# Antibody Fv variants against a BrnT family toxin

The target was a bacterial BrnT family toxin: MQLAWDPKKAAYNLRKHGVSFKEAATVFGDPFTVTFGDPDHSTEENRYLTIGRSENQSMLIVVHADRGEEVRIISARRATPRERRFYEEKEQT

The starting Fv, with heavy (HC) and light (LC) chains each numbered sequentially: VH: EVQLLESGGGLVQPGGSLRLSCAASGFTLSSYAMSWVRQAPGKGLEWVSSITNPGDKTYYADSVKGRFTISRDNSKNTLYLQMNSLRAEDTAVYYCARLYFSGGTGSYSLDVWGQGTTVTVSS VL: QAVLTQPASLSASPGASASLTCTLRSGVSVEYFPIYWYQQKPGSPPQYLLRYFSDSNKQQGSGVPSRFSGSKDASANAGILLISGLQSEDEADYYCMIWLLGSSVFGGGTKLTVL

Co-folded model of the target and the binder:
Amino acid sequence: MQLAWDPKKAAYNLRKHGVSFKEAATVFGDPFTVTFGDPDHSTEENRYLTIGRSENQSMLIVVHADRGEEVRIISARRATPRERRFYEEKEQT
Amino acid sequence: EVQLLESGGGLVQPGGSLRLSCAASGFTLSSYAMSWVRQAPGKGLEWVSSITNPGDKTYYADSVKGRFTISRDNSKNTLYLQMNSLRAEDTAVYYCARLYFSGGTGSYSLDVWGQGTTVTVSS
Amino acid sequence: QAVLTQPASLSASPGASASLTCTLRSGVSVEYFPIYWYQQKPGSPPQYLLRYFSDSNKQQGSGVPSRFSGSKDASANAGILLISGLQSEDEADYYCMIWLLGSSVFGGGTKLTVL
Repeated sequence: MQLAWDPKKAAYNLRKHGVSFKEAATVFGDPFTVTFGDPDHSTEENRYLTIGRSENQSMLIVVHADRGEEVRIISARRATPRERRFYEEKEQT
Repeated sequence: EVQLLESGGGLVQPGGSLRLSCAASGFTLSSYAMSWVRQAPGKGLEWVSSITNPGDKTYYADSVKGRFTISRDNSKNTLYLQMNSLRAEDTAVYYCARLYFSGGTGSYSLDVWGQGTTVTVSS
Repeated sequence: QAVLTQPASLSASPGASASLTCTLRSGVSVEYFPIYWYQQKPGSPPQYLLRYFSDSNKQQGSGVPSRFSGSKDASANAGILLISGLQSEDEADYYCMIWLLGSSVFGGGTKLTVL
């Protein structure tokens, strides 16, 4: 797997959502990520949504596209309380 | 004292099945996610599968997807690995391990390991 | 190409230091992943040693002596396990590990010999 992104999209995402793609990349190191397919936005490549915890302890939604071994980050934002419930069931405190 | 004890290993022919058990003592299994990790003779460690503490999410290595099923019975404090369609390359010592999440650091360590149970797949 | 690469063996003298490397595959940046380290002695299961993400985000395993420490070499795309003040009981196999997309990946292990 290779992580990649467009620097212009990263800058836009940071302005819009307050989330850097560097932080979003750390979500892929969470053993309990939950990934969904995104068929409505998958036009020329497979597009996915992954919810997981960043190294800053933020619960993020990371939108990414897969092309072969490349995983390209498209956008990232903080998860809503409803979205967090899909993830939080596995943490059991 | 916190302990994990695997059982159910043995000799099986290719294409056969085995069910491994991992009994937990000294802690409540339902409070932790769990993993299976195997080690072929003379080789390194290979992660096999993980399961969340309620058991609603399971994760598998590509090498075992569709053949192995991880499960847990929290009322019996026991973790299981059902292994079907076994192949020679599945020959290994199988360890169960507790997956500890530390909220203070964000750590996901395999902090308690069993002694292992040996699976040999041979004609 | 393996995701994590470790040298097969390393030797060092008692009282010296050993630096064990764990190199991530091109395209998998060490910057984004905490590196977990495990020790395994012959005939025994592995034991968790420590995790290193950064100097401000690291964890020592329970009962693990402070002479074991983690770091990263960004230019080499590698995690590093440093063992200082080597003792004979440090002779063991050492594995690095990362979590990646819901899976765990181990390195091939380094056999440390203390001579």

All structures and binding outcomes here were predicted by computation, and none was measured.

## The contacts around target F32, F28 and W5

It seemed that HC Y to N at position 108 and LC F to I at position 33, placed together in the starting design, were very unfavorable to predicted binding. HC Y108 had rested against target P31 and F32, and LC F33 against target L3, F28 and G29. The variant could not be placed reliably on the target, and losing either ring may have been responsible. The starting design remained the reference, the best design so far.

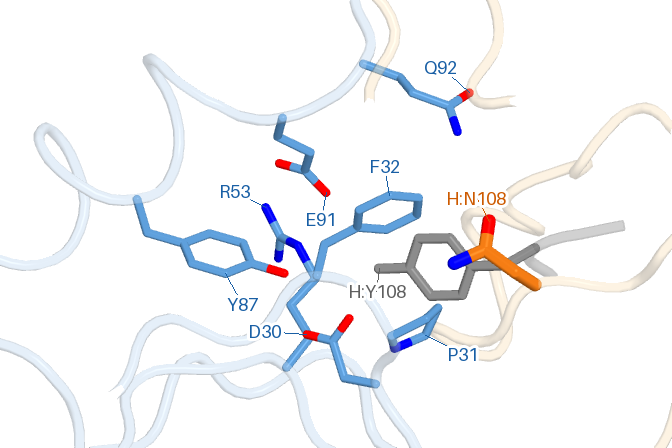
HC Y to N at position 108 is shown near target P31 and F32, with the old side chain gray, the new one orange and target residues blue. In every panel, a dashed line is a polar contact in that particular model; the discussion ignores those that don't recur across predictions.

The next variant paired HC L to D at position 99 with HC Y to F at position 108. It badly hurt predicted binding. Both original residues had touched target F32, and no dependable complex emerged after the swaps. A carboxylate beside that ring was plausibly costly, although its effect was not separated from the loss of the tyrosine hydroxyl.

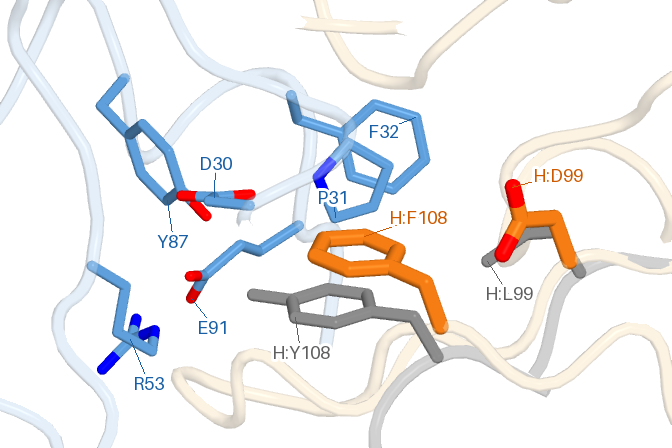
HC L to D at position 99 and Y to F at position 108 are overlaid on the reference pose near target P31 and F32.

The variant with HC Y to V at position 59 was expected to lose affinity. HC Y59 had lain against target F32 and hydrogen-bonded to the backbone of target T33. Valine is shorter and has no hydroxyl, so it probably could not do both jobs, though its placement was uncertain.

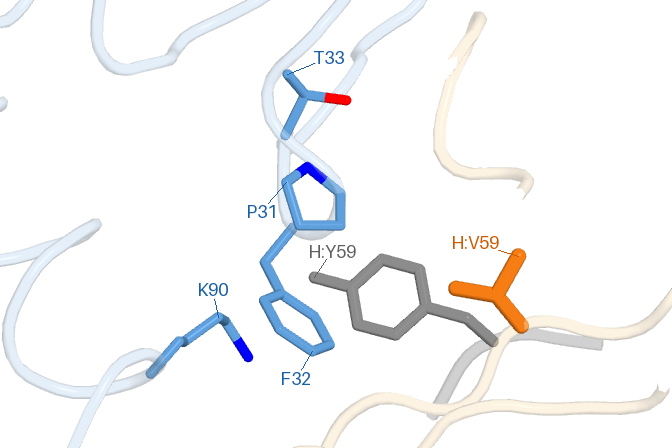
HC Y to V at position 59 is shown with target F32 and T33.

With HC Y to M at position 108 and LC Y to L at position 32, the modelled association deteriorated sharply. LC Y32 had contacted target W5, K22 and A25, while HC Y108 covered target P31 and F32. No trustworthy pose remained. Both replacements were hydrophobic, suggesting that at least one site needed more than a nonpolar side chain.

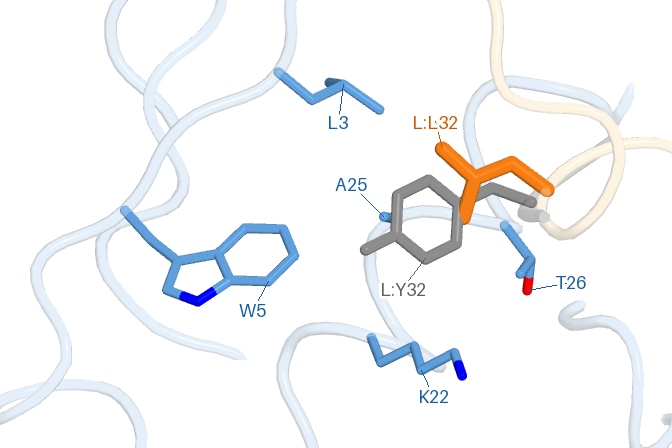
LC Y to L at position 32 is shown with target W5, K22 and A25.

For LC W to S at position 99, the interface was predicted to bind far worse. The tryptophan had covered target G29 and P31, and the serine variant had no well-defined binding mode. Glycine and proline offer a surface that suits a flat ring, which serine was probably too small to replace.

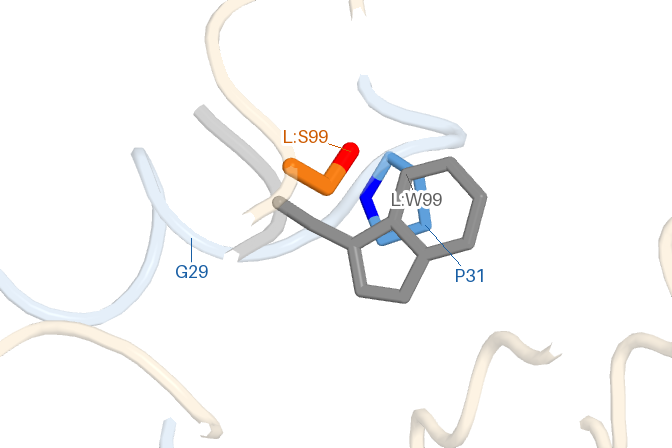
LC W to S at position 99 is shown with target G29 and P31.

HC D to E at position 56, combined with LC F to N at position 33, appeared highly unfavorable to computed binding. HC D56 had sat near the like charge of target E89, and glutamate kept that charge. Asparagine replaced the ring that had met target L3, F28 and G29 with a polar group. Lost hydrophobic contact was a reasonable explanation, but the pose was unresolved and neither swap was tried alone.

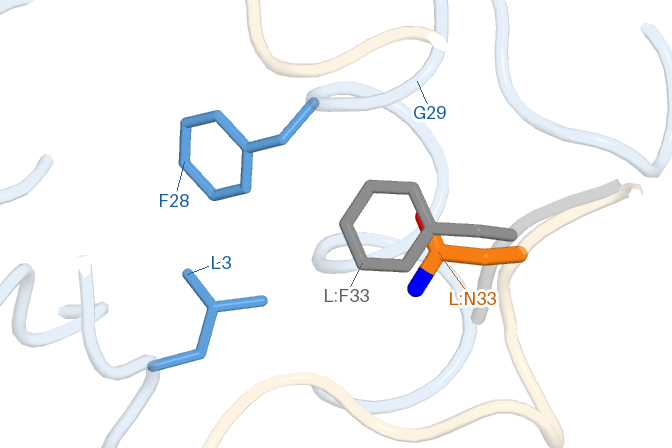
LC F to N at position 33 is overlaid on the reference pose beside target L3, F28 and G29.

## The CDR3 loops and LC CDR2

Next came LC W to Y at position 99. It left predicted binding about the same. Tyrosine kept the contacts with target G29 and P31, and elsewhere HC K57 gained one with target K90. Set beside the serine result, this suggested that either aromatic ring could serve. The swap was not adopted at this step.

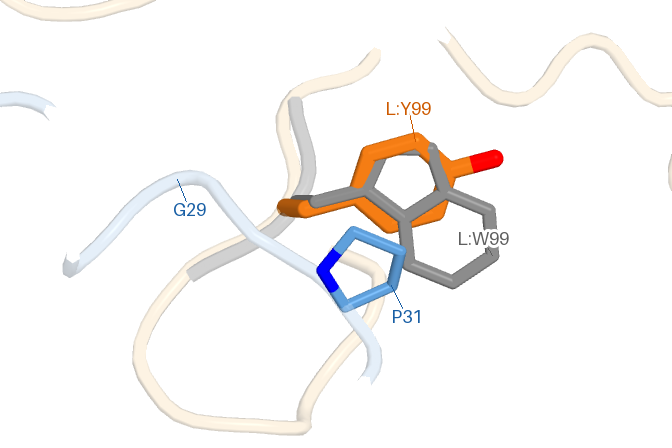
LC W to Y at position 99 is shown with target G29 and P31.

The variant carrying LC G to Y at position 102 was predicted to lose much of its affinity. The glycine had only grazed target D30, P31 and T33, and the tyrosine variant could not be positioned with confidence. There may have been no room for a ring, or the loop may have needed glycine's flexibility.

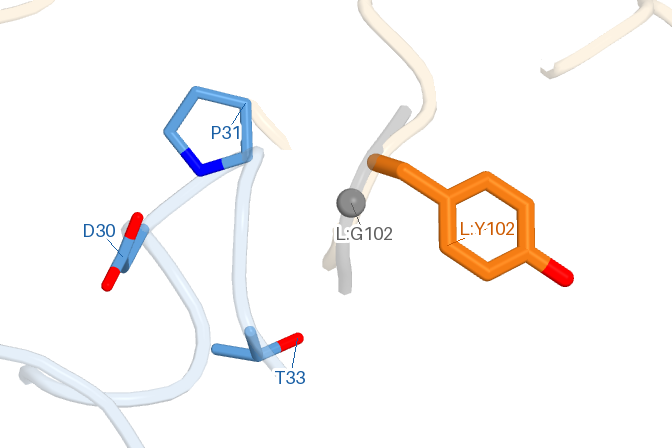
LC G to Y at position 102 is shown with target D30, P31 and T33.

With HC L to Y at position 99, the computed association weakened greatly. Leucine's contact with target F32 gave way to an uncertain pose. Tyrosine may have been too bulky, and a preference for a medium-sized nonpolar residue would also fit the earlier aspartate variant.

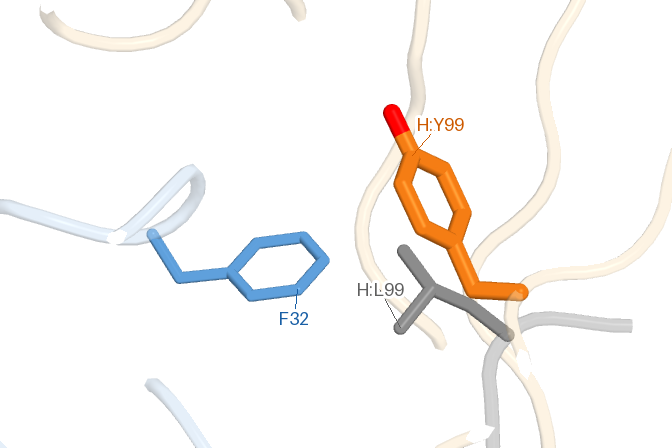
HC L to Y at position 99 is shown with target F32.

For LC F to Y at position 53 with LC L to V at position 100, the modelled interface bound far worse. LC F53 had leaned on target T26 and E55, and LC L100 on target M1. With no credible structure for the variant, the contacts did not explain why such conservative swaps cost so much.

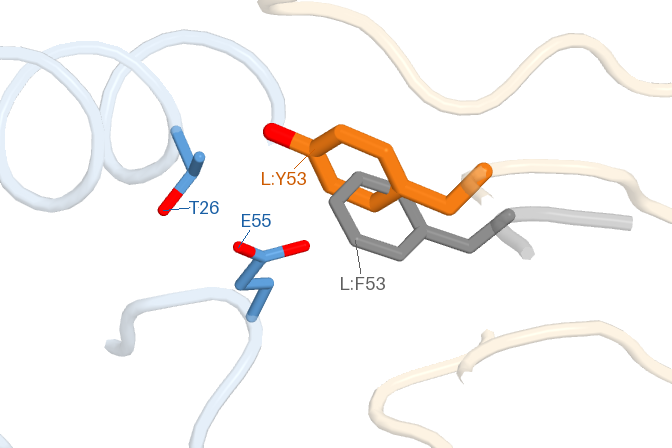
LC F to Y at position 53 is shown with target T26 and E55.

It seemed that LC L to R at position 101, placed in the reference, was favorable to predicted binding. Arginine preserved leucine's contacts with target M1 and F28, including the backbone-to-backbone hydrogen bond with F28, and added a salt bridge to target D66. Elsewhere, LC R25 formed a salt bridge with target E69. Arginine's long stem apparently stood in for leucine while its tip reached an acidic partner. This variant became the reference.

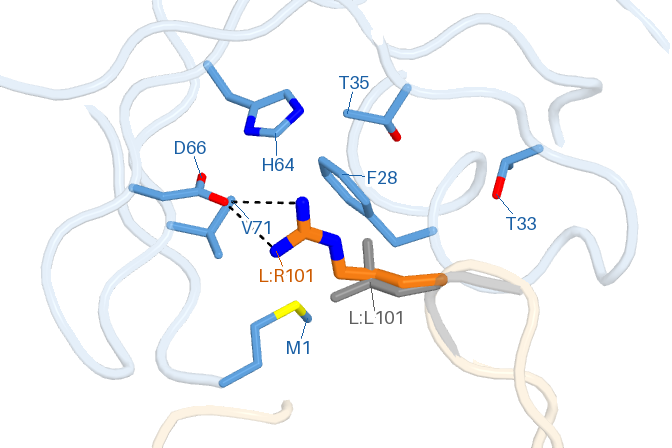
LC L to R at position 101 is shown with target M1, F28 and D66.

## HC CDR2

Another variant joined HC T to L at position 52 with HC N to H at position 53. It severely hurt predicted binding and was set aside. HC T52 had sat against target F32, while HC N53 only brushed target K90. The larger side chains may have crowded this spot, but the predicted complex was too uncertain to tell.

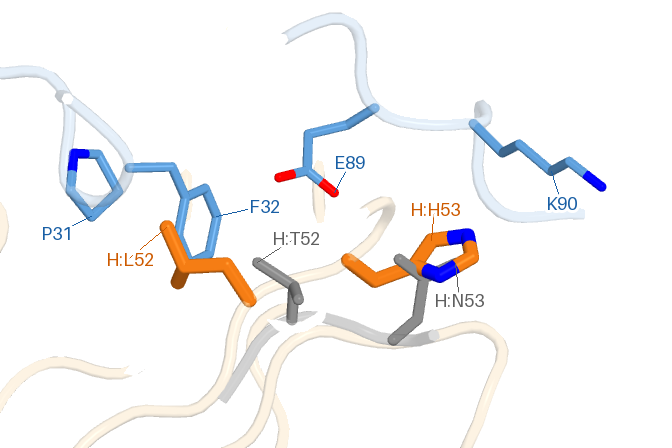
HC T to L at position 52 and N to H at position 53 are overlaid on the reference pose near target F32 and K90.

The variant with HC P to S at position 54 and HC K to R at position 57 was expected to gain affinity. Arginine retained lysine's contact with target V34, added one with target Y87 and hydrogen-bonded to the backbone of target F32. HC position 54 made no lasting target contact before or after, though removing proline could have relaxed the loop. The credit therefore stayed with the pair, and both entered the reference.

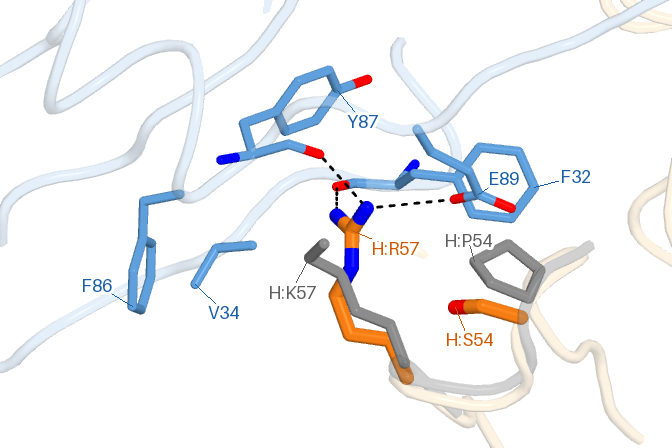
HC P to S at position 54 and K to R at position 57 are shown with target F32, V34 and Y87.

## The contacts around target Q57, P31 and E91

With HC G to E at position 104 and LC W to Y at position 99, the modelled association improved. HC G104 had lacked a stable contact, whereas E104 made a backbone hydrogen bond to target Q57. LC Y99 touched target G29 and P31, where this reference's tryptophan had reached only P31. Meanwhile, HC F101 lost a contact with target E91. The tyrosine's earlier neutrality pointed toward the glutamate, but that result came from a different background. Both swaps were carried forward.

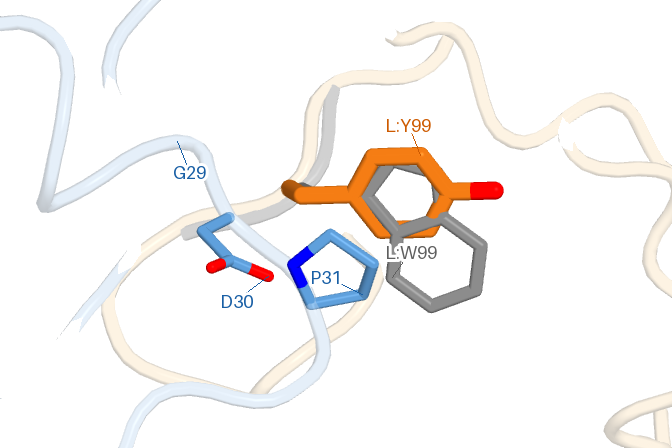
LC W to Y at position 99 is shown with target G29, D30 and P31.

For HC G to K at position 103, the interface was predicted to bind better. Glycine's backbone hydrogen bond to target Q57 was replaced by lysine lying along target E91 and forming a salt bridge with it. HC N53 also settled against target K90. The added charge pair probably outweighed the lost bond, and the swap was kept.

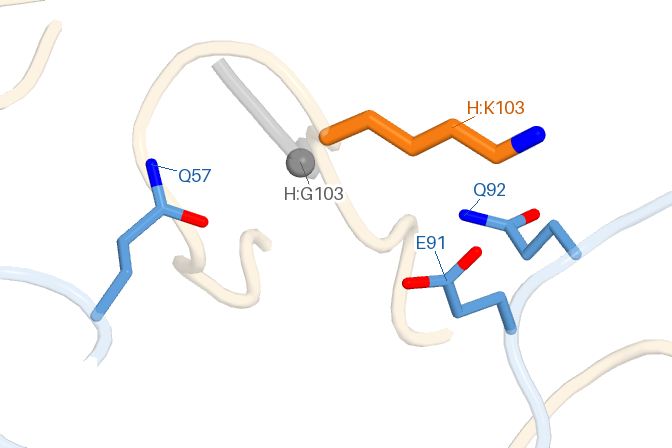
HC G to K at position 103 is shown with target Q57, E91 and Q92.

## The whole interface

That variant was the best overall, with a confidently modelled interface and far better predicted binding than the start. It carried HC S54, R57, K103 and E104, along with LC Y99 and R101.

Its sequence was: VH: EVQLLESGGGLVQPGGSLRLSCAASGFTLSSYAMSWVRQAPGKGLEWVSSITNSGDRTYYADSVKGRFTISRDNSKNTLYLQMNSLRAEDTAVYYCARLYFSKETGSYSLDVWGQGTTVTVSS VL: QAVLTQPASLSASPGASASLTCTLRSGVSVEYFPIYWYQQKPGSPPQYLLRYFSDSNKQQGSGVPSRFSGSKDASANAGILLISGLQSEDEADYYCMIYLRGSSVFGGGTKLTVL

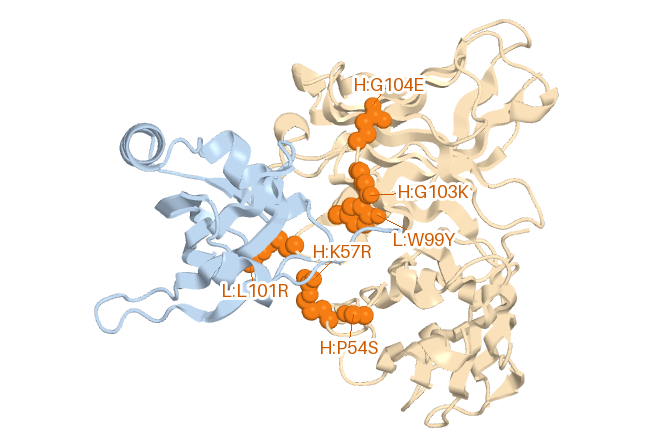
The final complex is shown with the target pale blue, the binder pale orange and side chains that differ from the start as orange spheres.

The predictions favored a close, largely nonpolar fit around target P31 and F32, supplied by HC A33, T52, Y59, L99 and Y108. They also favored tryptophan or tyrosine at LC position 99, over target G29 and P31. LC Y32, F33 and F53 extended the aromatic surface across target W5, F28 and T26, although these three were only swapped alongside other residues.

Around that core, the predictions favored long, basic side chains: LC R101 toward target D66, HC K103 toward target E91 and, in company with HC S54, HC R57 toward the backbone of target F32. They argued against small replacements for the rings at HC position 59 and LC position 99, and against bulky rings at HC position 99 and LC position 102. Overall, they favored keeping the aromatic core intact while pairing positive charges with the target's nearby acidic residues.